Interviewer: The target is a phage tail protein, or possibly one domain of it: MYKIIISVNNNEEVWTLPHCPPDFPIPQPEQHHETYEGLSRDYRRIGPLGLRHMEWTALLPVHRYPFMPSEASADGWAYVDFFDRWRDKKMPFRLIVLDSKGAARLNMPVTVNSFDVTVRKNGDLEYSIAVTEYRFIT

The starting design is this minibinder: SDNRFAVEGLVEAIARGRPRVRFELPVDPDDPDDLAIFIYENGEFRLARDGTISPELQRELTEMVRRLLERRRQ

Designer: All structures and binding outcomes here are predicted by computation, not measured.

Interviewer: What does F5S do in the binder's first helix?

Designer: It is predicted to strengthen binding, so serine stays. Both Phe5 and Ser5 rest against the target's Asn122, in a loop. The contacts don't explain the gain, though a large aromatic ring may be a poor match for this polar neighbor.

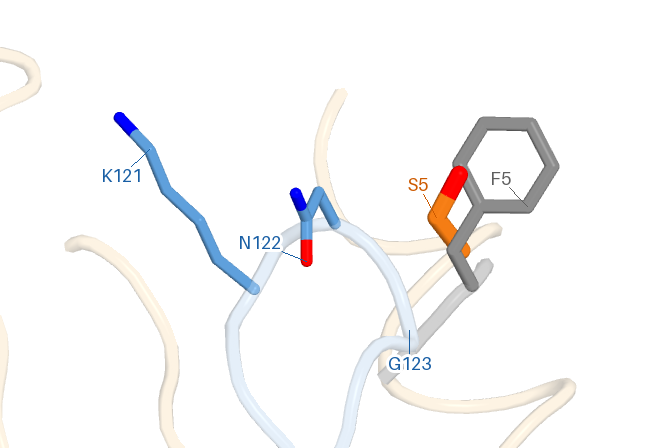
F5S beside Lys121, Asn122 and Gly123, with the old side chain gray, the new one orange and the target's residues blue. Only one of the repeated predictions is pictured each time, with dashes for its possible hydrogen bonds; the text follows the consensus of the predictions, so the two can differ.

Interviewer: And F23Q, in the first strand?

Designer: Predicted binding is reduced. Phe23 lies against the target's Val119. Gln23 keeps that contact and adds a hydrogen bond to the valine's backbone, but this apparently doesn't repay the loss of a hydrophobic side chain. Phenylalanine stays.

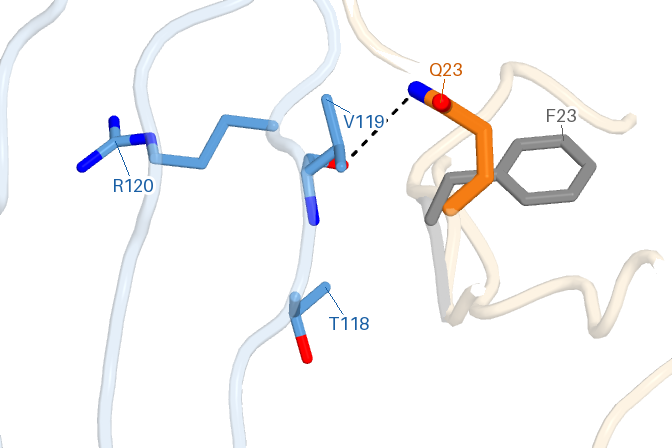
F23Q with the target's Thr118, Val119 and Arg120.

Interviewer: How does the loop substitution L35H fare?

Designer: The calculation disfavors it, and it is dropped. Leu35 leans on the target's Lys121, whereas histidine only grazes it. Lysine has a long hydrocarbon stem, which probably suits leucine better than a polar ring.

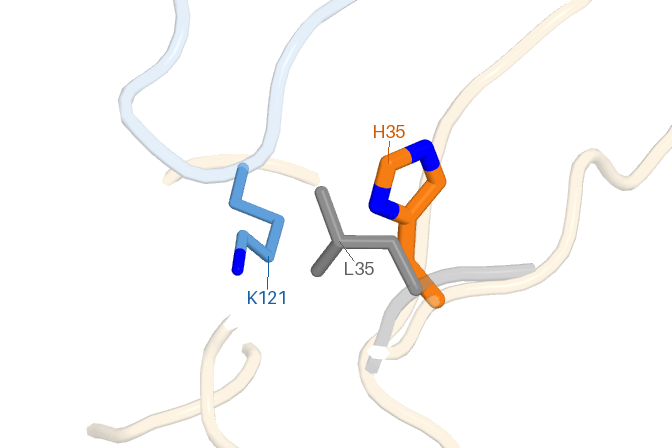
L35H with the target's Lys121.

Interviewer: What about R18Q, in the loop after the first helix?

Designer: That is predicted to weaken binding. Arg18 forms a salt bridge with Asp84 on the target's helix. Neutral glutamine gives this up and settles against Trp77, which seems too little compensation. Arginine remains.

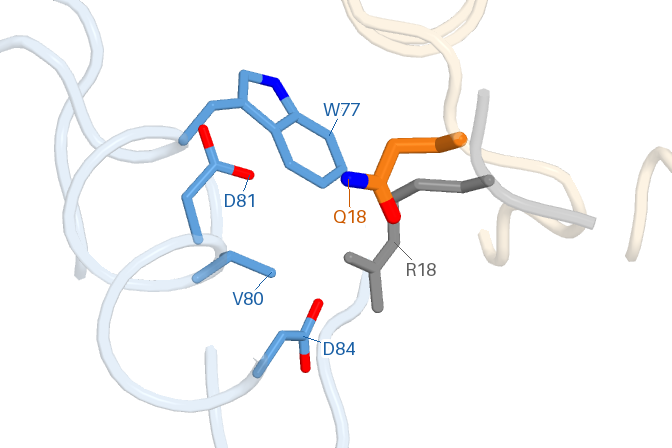
R18Q with the target's Trp77, Val80, Asp81 and Asp84.

Interviewer: What happens with I37E, in the second strand?

Designer: It is predicted to impair binding severely, and is discarded. Ile37 hardly reaches the target's Thr118, yet with glutamate no reliable bound arrangement emerges. So faint a contact can't explain that. Perhaps the charge disrupts the binder's own hydrophobic packing.

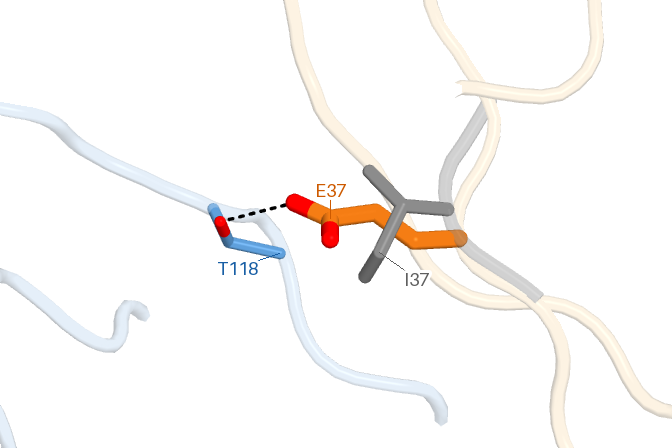
I37E with the target's Thr118.

Interviewer: And L10I, in the first helix?

Designer: Predicted binding is greatly reduced, so leucine stays. Leu10 only brushes the target's Val119, but the isoleucine variant can't be placed on the target with confidence. Isoleucine branches closer to the backbone, which might disturb the helix or its packing within the binder.

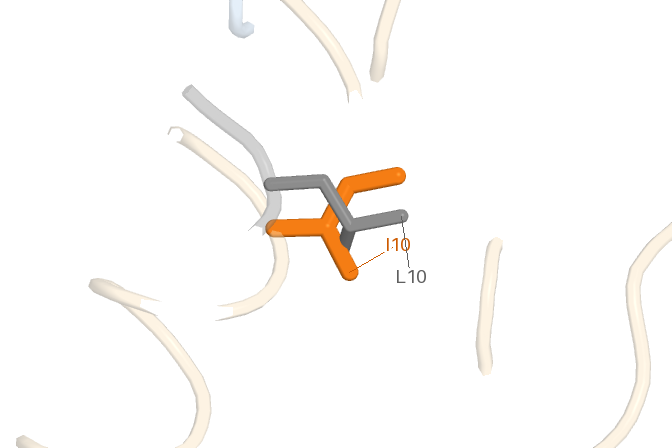
L10I, with no target residue near enough to be drawn.

Interviewer: Back at position 5, what does S5Y give?

Designer: It is predicted to diminish binding, and Ser5 is retained. Tyrosine touches the target's Asn122, as serine does. Both aromatic residues now trail serine here, suggesting that a bulky aromatic ring is unwelcome even with a hydroxyl.

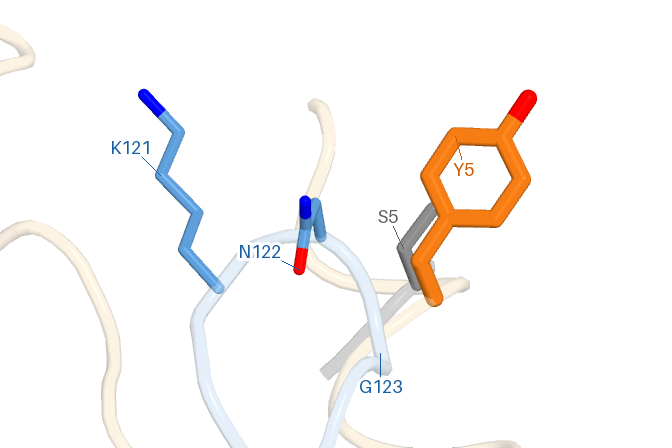
S5Y with the target's Lys121, Asn122 and Gly123.

Interviewer: The next step combines R22S/I37V. How does that go?

Designer: The pair is strongly disfavored by the calculation, and neither is kept. Arg22 hydrogen-bonds to the target's Thr118, lies against it, and pairs backbone to backbone with Val119. Ser22 extends the backbone pairing to Val117 and still touches Thr118, but loses the hydrogen bond to it. The binder's Val37 has no consistent contact with the target. Either substitution, or both, could be responsible.

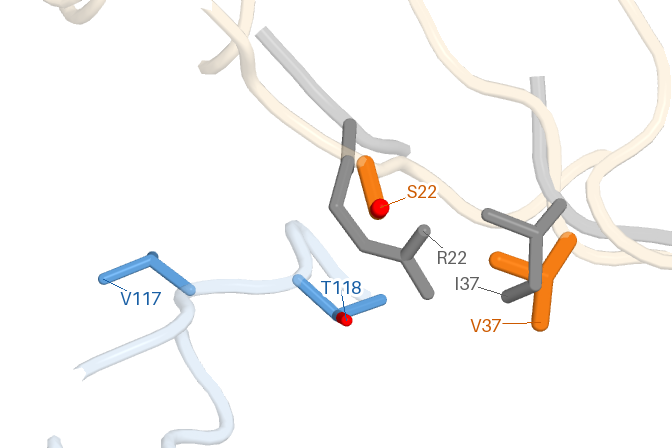
R22S/I37V with the target's Val117 and Thr118.

Interviewer: And R22Q/L35A?

Designer: Together they are predicted to weaken binding, so both are set aside. Gln22 reproduces arginine's contacts with the target's Thr118 and Val119. Ala35 still touches Lys121, and the binder's Glu24 now does too. These contacts don't account for the decline, and I can't separate the two substitutions.

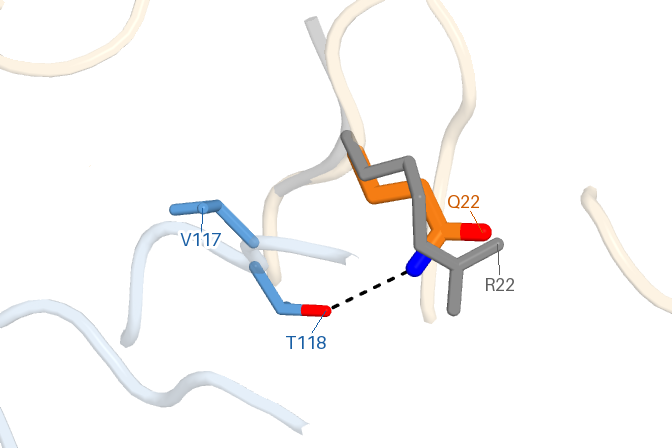
R22Q with the target's Val117 and Thr118.

Interviewer: What does F23E do?

Designer: It is predicted to diminish binding sharply, and is not adopted. Phenylalanine's contact with the target's Val119 gives way to a complex with no dependable placement. Following the glutamine result, this suggests a hydrophobic site where polarity is costly and a charge more so.

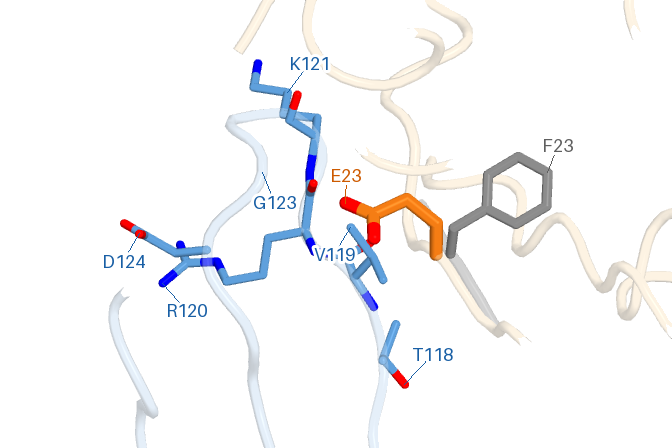
F23E laid onto the earlier design's pose, with the target's Thr118, Val119, Arg120, Lys121, Gly123 and Asp124.

Interviewer: How about R18Y/F23L?

Designer: This pair is predicted to improve binding, and joins Ser5 in the best design so far. Tyr18 gives up the salt bridge to the target's Asp84, but lies against Trp77 and Val80 and hydrogen-bonds to Asp81, including its backbone. Its ring and hydroxyl suit that mixed hydrophobic and polar surface, perhaps offering the compensation that glutamine lacks. Leu23 preserves the hydrophobic contact with Val119. Since they arrive together, neither can take the credit alone.

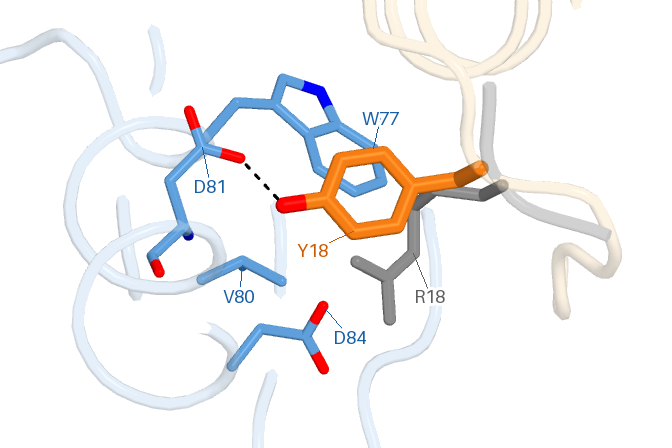
R18Y with the target's Trp77, Val80, Asp81 and Asp84.

Interviewer: Further along the first strand, what about E24W?

Designer: Predicted binding is much reduced, so glutamate stays. Glu24 pairs with the backbone of the target's Val119, rests on Arg120 and hydrogen-bonds to the backbone of Lys121, while sitting near the like-charged Glu126. Tryptophan keeps the Val119 and Arg120 contacts, touches Thr118 and hydrogen-bonds to Glu126. However, the bond to Lys121 disappears, as do the binder's Leu35 contact with Lys121 and its Tyr18 bond to Asp81's backbone. The large ring may shift the whole fit.

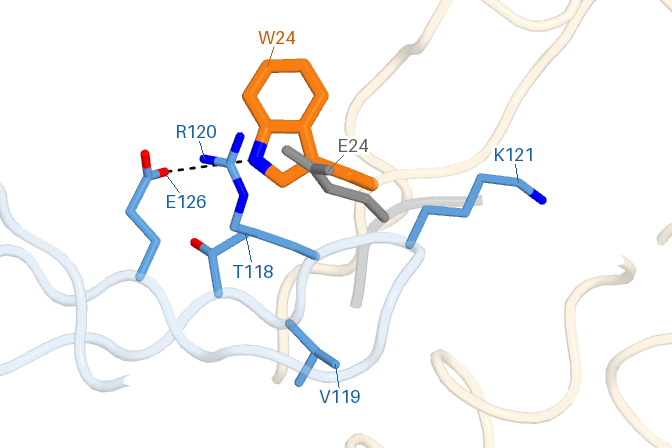
E24W with the target's Thr118, Val119, Arg120, Lys121 and Glu126.

Interviewer: And V21I, in the same strand?

Designer: Predicted binding is essentially unchanged, and Val21 is kept. Both side chains only skim the target's Val119, so the extra carbon seems to add little.

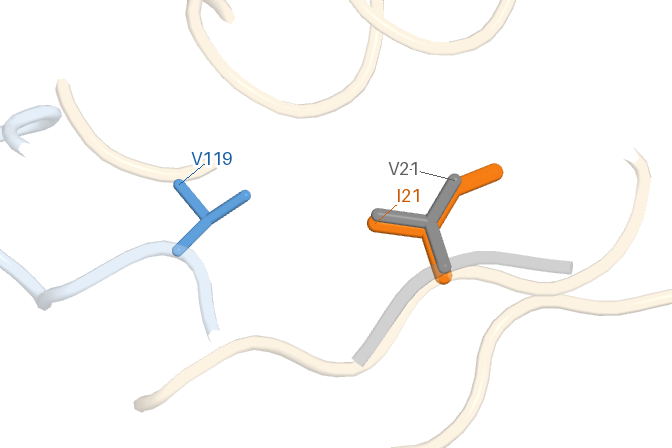
V21I with the target's Val119.

Interviewer: What comes of D2R, near the binder's N-terminus?

Designer: The calculation is about indifferent to it, so Asp2 remains. Either residue makes only glancing contact with the target's Lys121, presumably too little for the charge reversal to matter.

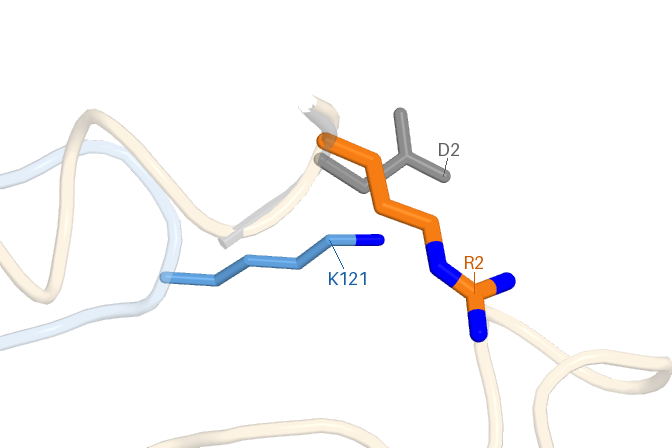
D2R with the target's Lys121.

Interviewer: What is the result for S5R?

Designer: Predicted binding stays about the same, and serine holds its place. Arginine also sits against the target's Asn122. Size alone therefore seems not to explain the aromatic results, since a long, flexible, polar side chain is tolerated.

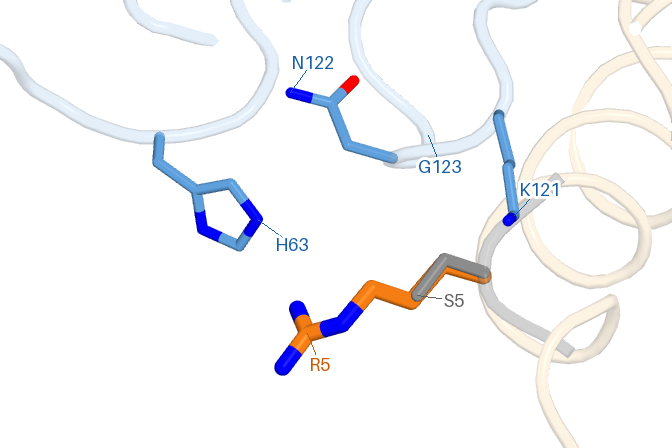
S5R with the target's His63, Lys121, Asn122 and Gly123.

Interviewer: And A13K, later in that helix?

Designer: It is predicted to weaken binding drastically, and is dropped. Ala13 sits against the target's Trp77, and with lysine there is no trustworthy model of the complex. Alanine's methyl group may fill a tight space that can't take a long, charged side chain.

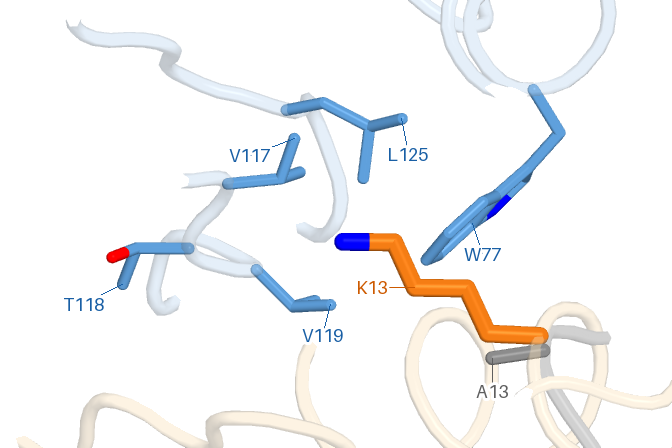
A13K laid onto the earlier design's pose, with the target's Trp77, Val117, Thr118, Val119 and Leu125.

Interviewer: How does L23M compare?

Designer: Predicted binding is about level, so Leu23 carries on. Methionine rests on the target's Val119 just as leucine does, consistent with a site that accepts several hydrophobic shapes.

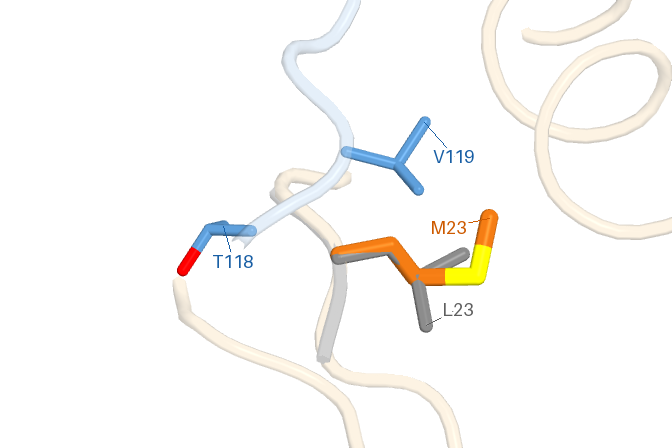
L23M with the target's Thr118 and Val119.

Interviewer: What does A13M do?

Designer: The calculation heavily disfavors it, and Ala13 stays. In place of alanine's contact with the target's Trp77, there is again no convincing bound arrangement. Methionine is uncharged, so the likely problem it shares with lysine is size.

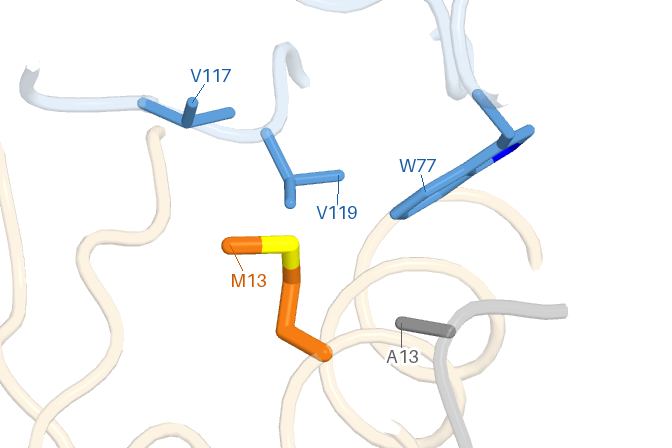
A13M with the target's Trp77, Val117 and Val119.

Interviewer: And S5P?

Designer: It is predicted to boost binding, and proline is kept. Pro5 touches the target's Asn122 like every residue tried here, so that contact doesn't explain the gain. Proline restricts the backbone and often fits at the start of a helix, so it may steady this end of the binder.

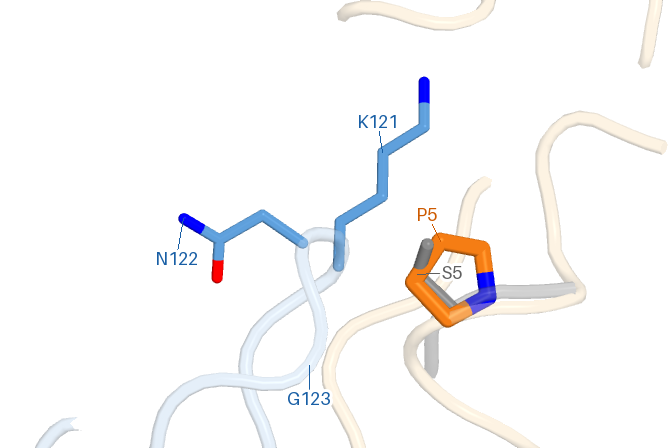
S5P with the target's Lys121, Asn122 and Gly123.

Interviewer: Which design comes out best overall?

Designer: The one carrying F5P/R18Y/F23L. Its predicted binding is far better than the starting design's, and its interface is modelled with confidence. Its sequence is: SDNRPAVEGLVEAIARGYPRVRLELPVDPDDPDDLAIFIYENGEFRLARDGTISPELQRELTEMVRRLLERRRQ

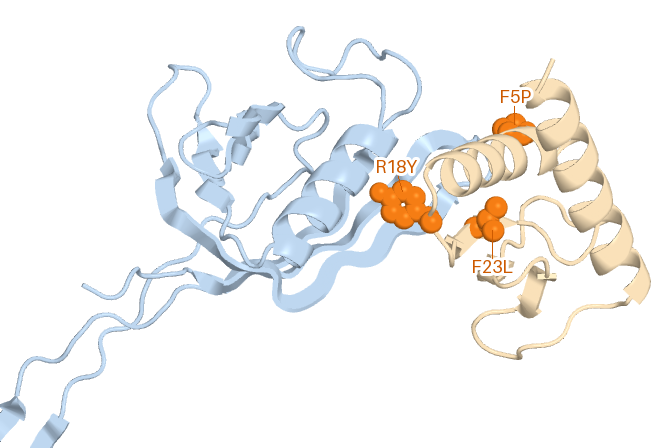
The whole final complex, with the target pale blue, the binder pale orange and the side chains that differ from the start as orange spheres.

Interviewer: So what does this target want from a binder?

Designer: The predictions favor a binder that grips a strand, the loop following it and a nearby helix. Along the target's strand, the binder's Arg22 and Glu24 pair with the backbone of Val119, while Arg22 also bonds to Thr118 and Glu24 to Lys121's backbone. Between them, position 23 suits a hydrophobic residue such as leucine or methionine.

At the target's loop, the binder's Ala6, Pro32 and Leu35 hold Lys121. Beside Asn122, position 5 does best with proline, followed by serine or arginine.

On the target's helix, Trp77 is met by the binder's Glu12, Ala13, Arg16 and Tyr18. Position 13 appears to need a small side chain. Arg16 forms salt bridges with the target's Asp75 and Asp81, and tyrosine at 18, favored together with Leu23, offers both a ring and hydrogen bonding.

The predictions argue against aromatics at 5, long side chains at 13, glutamine at 18, polar or charged residues at 23, tryptophan at 24 and histidine at 35. They also favor leaving the binder's Leu10 and Ile37 alone, even though these hardly touch the target.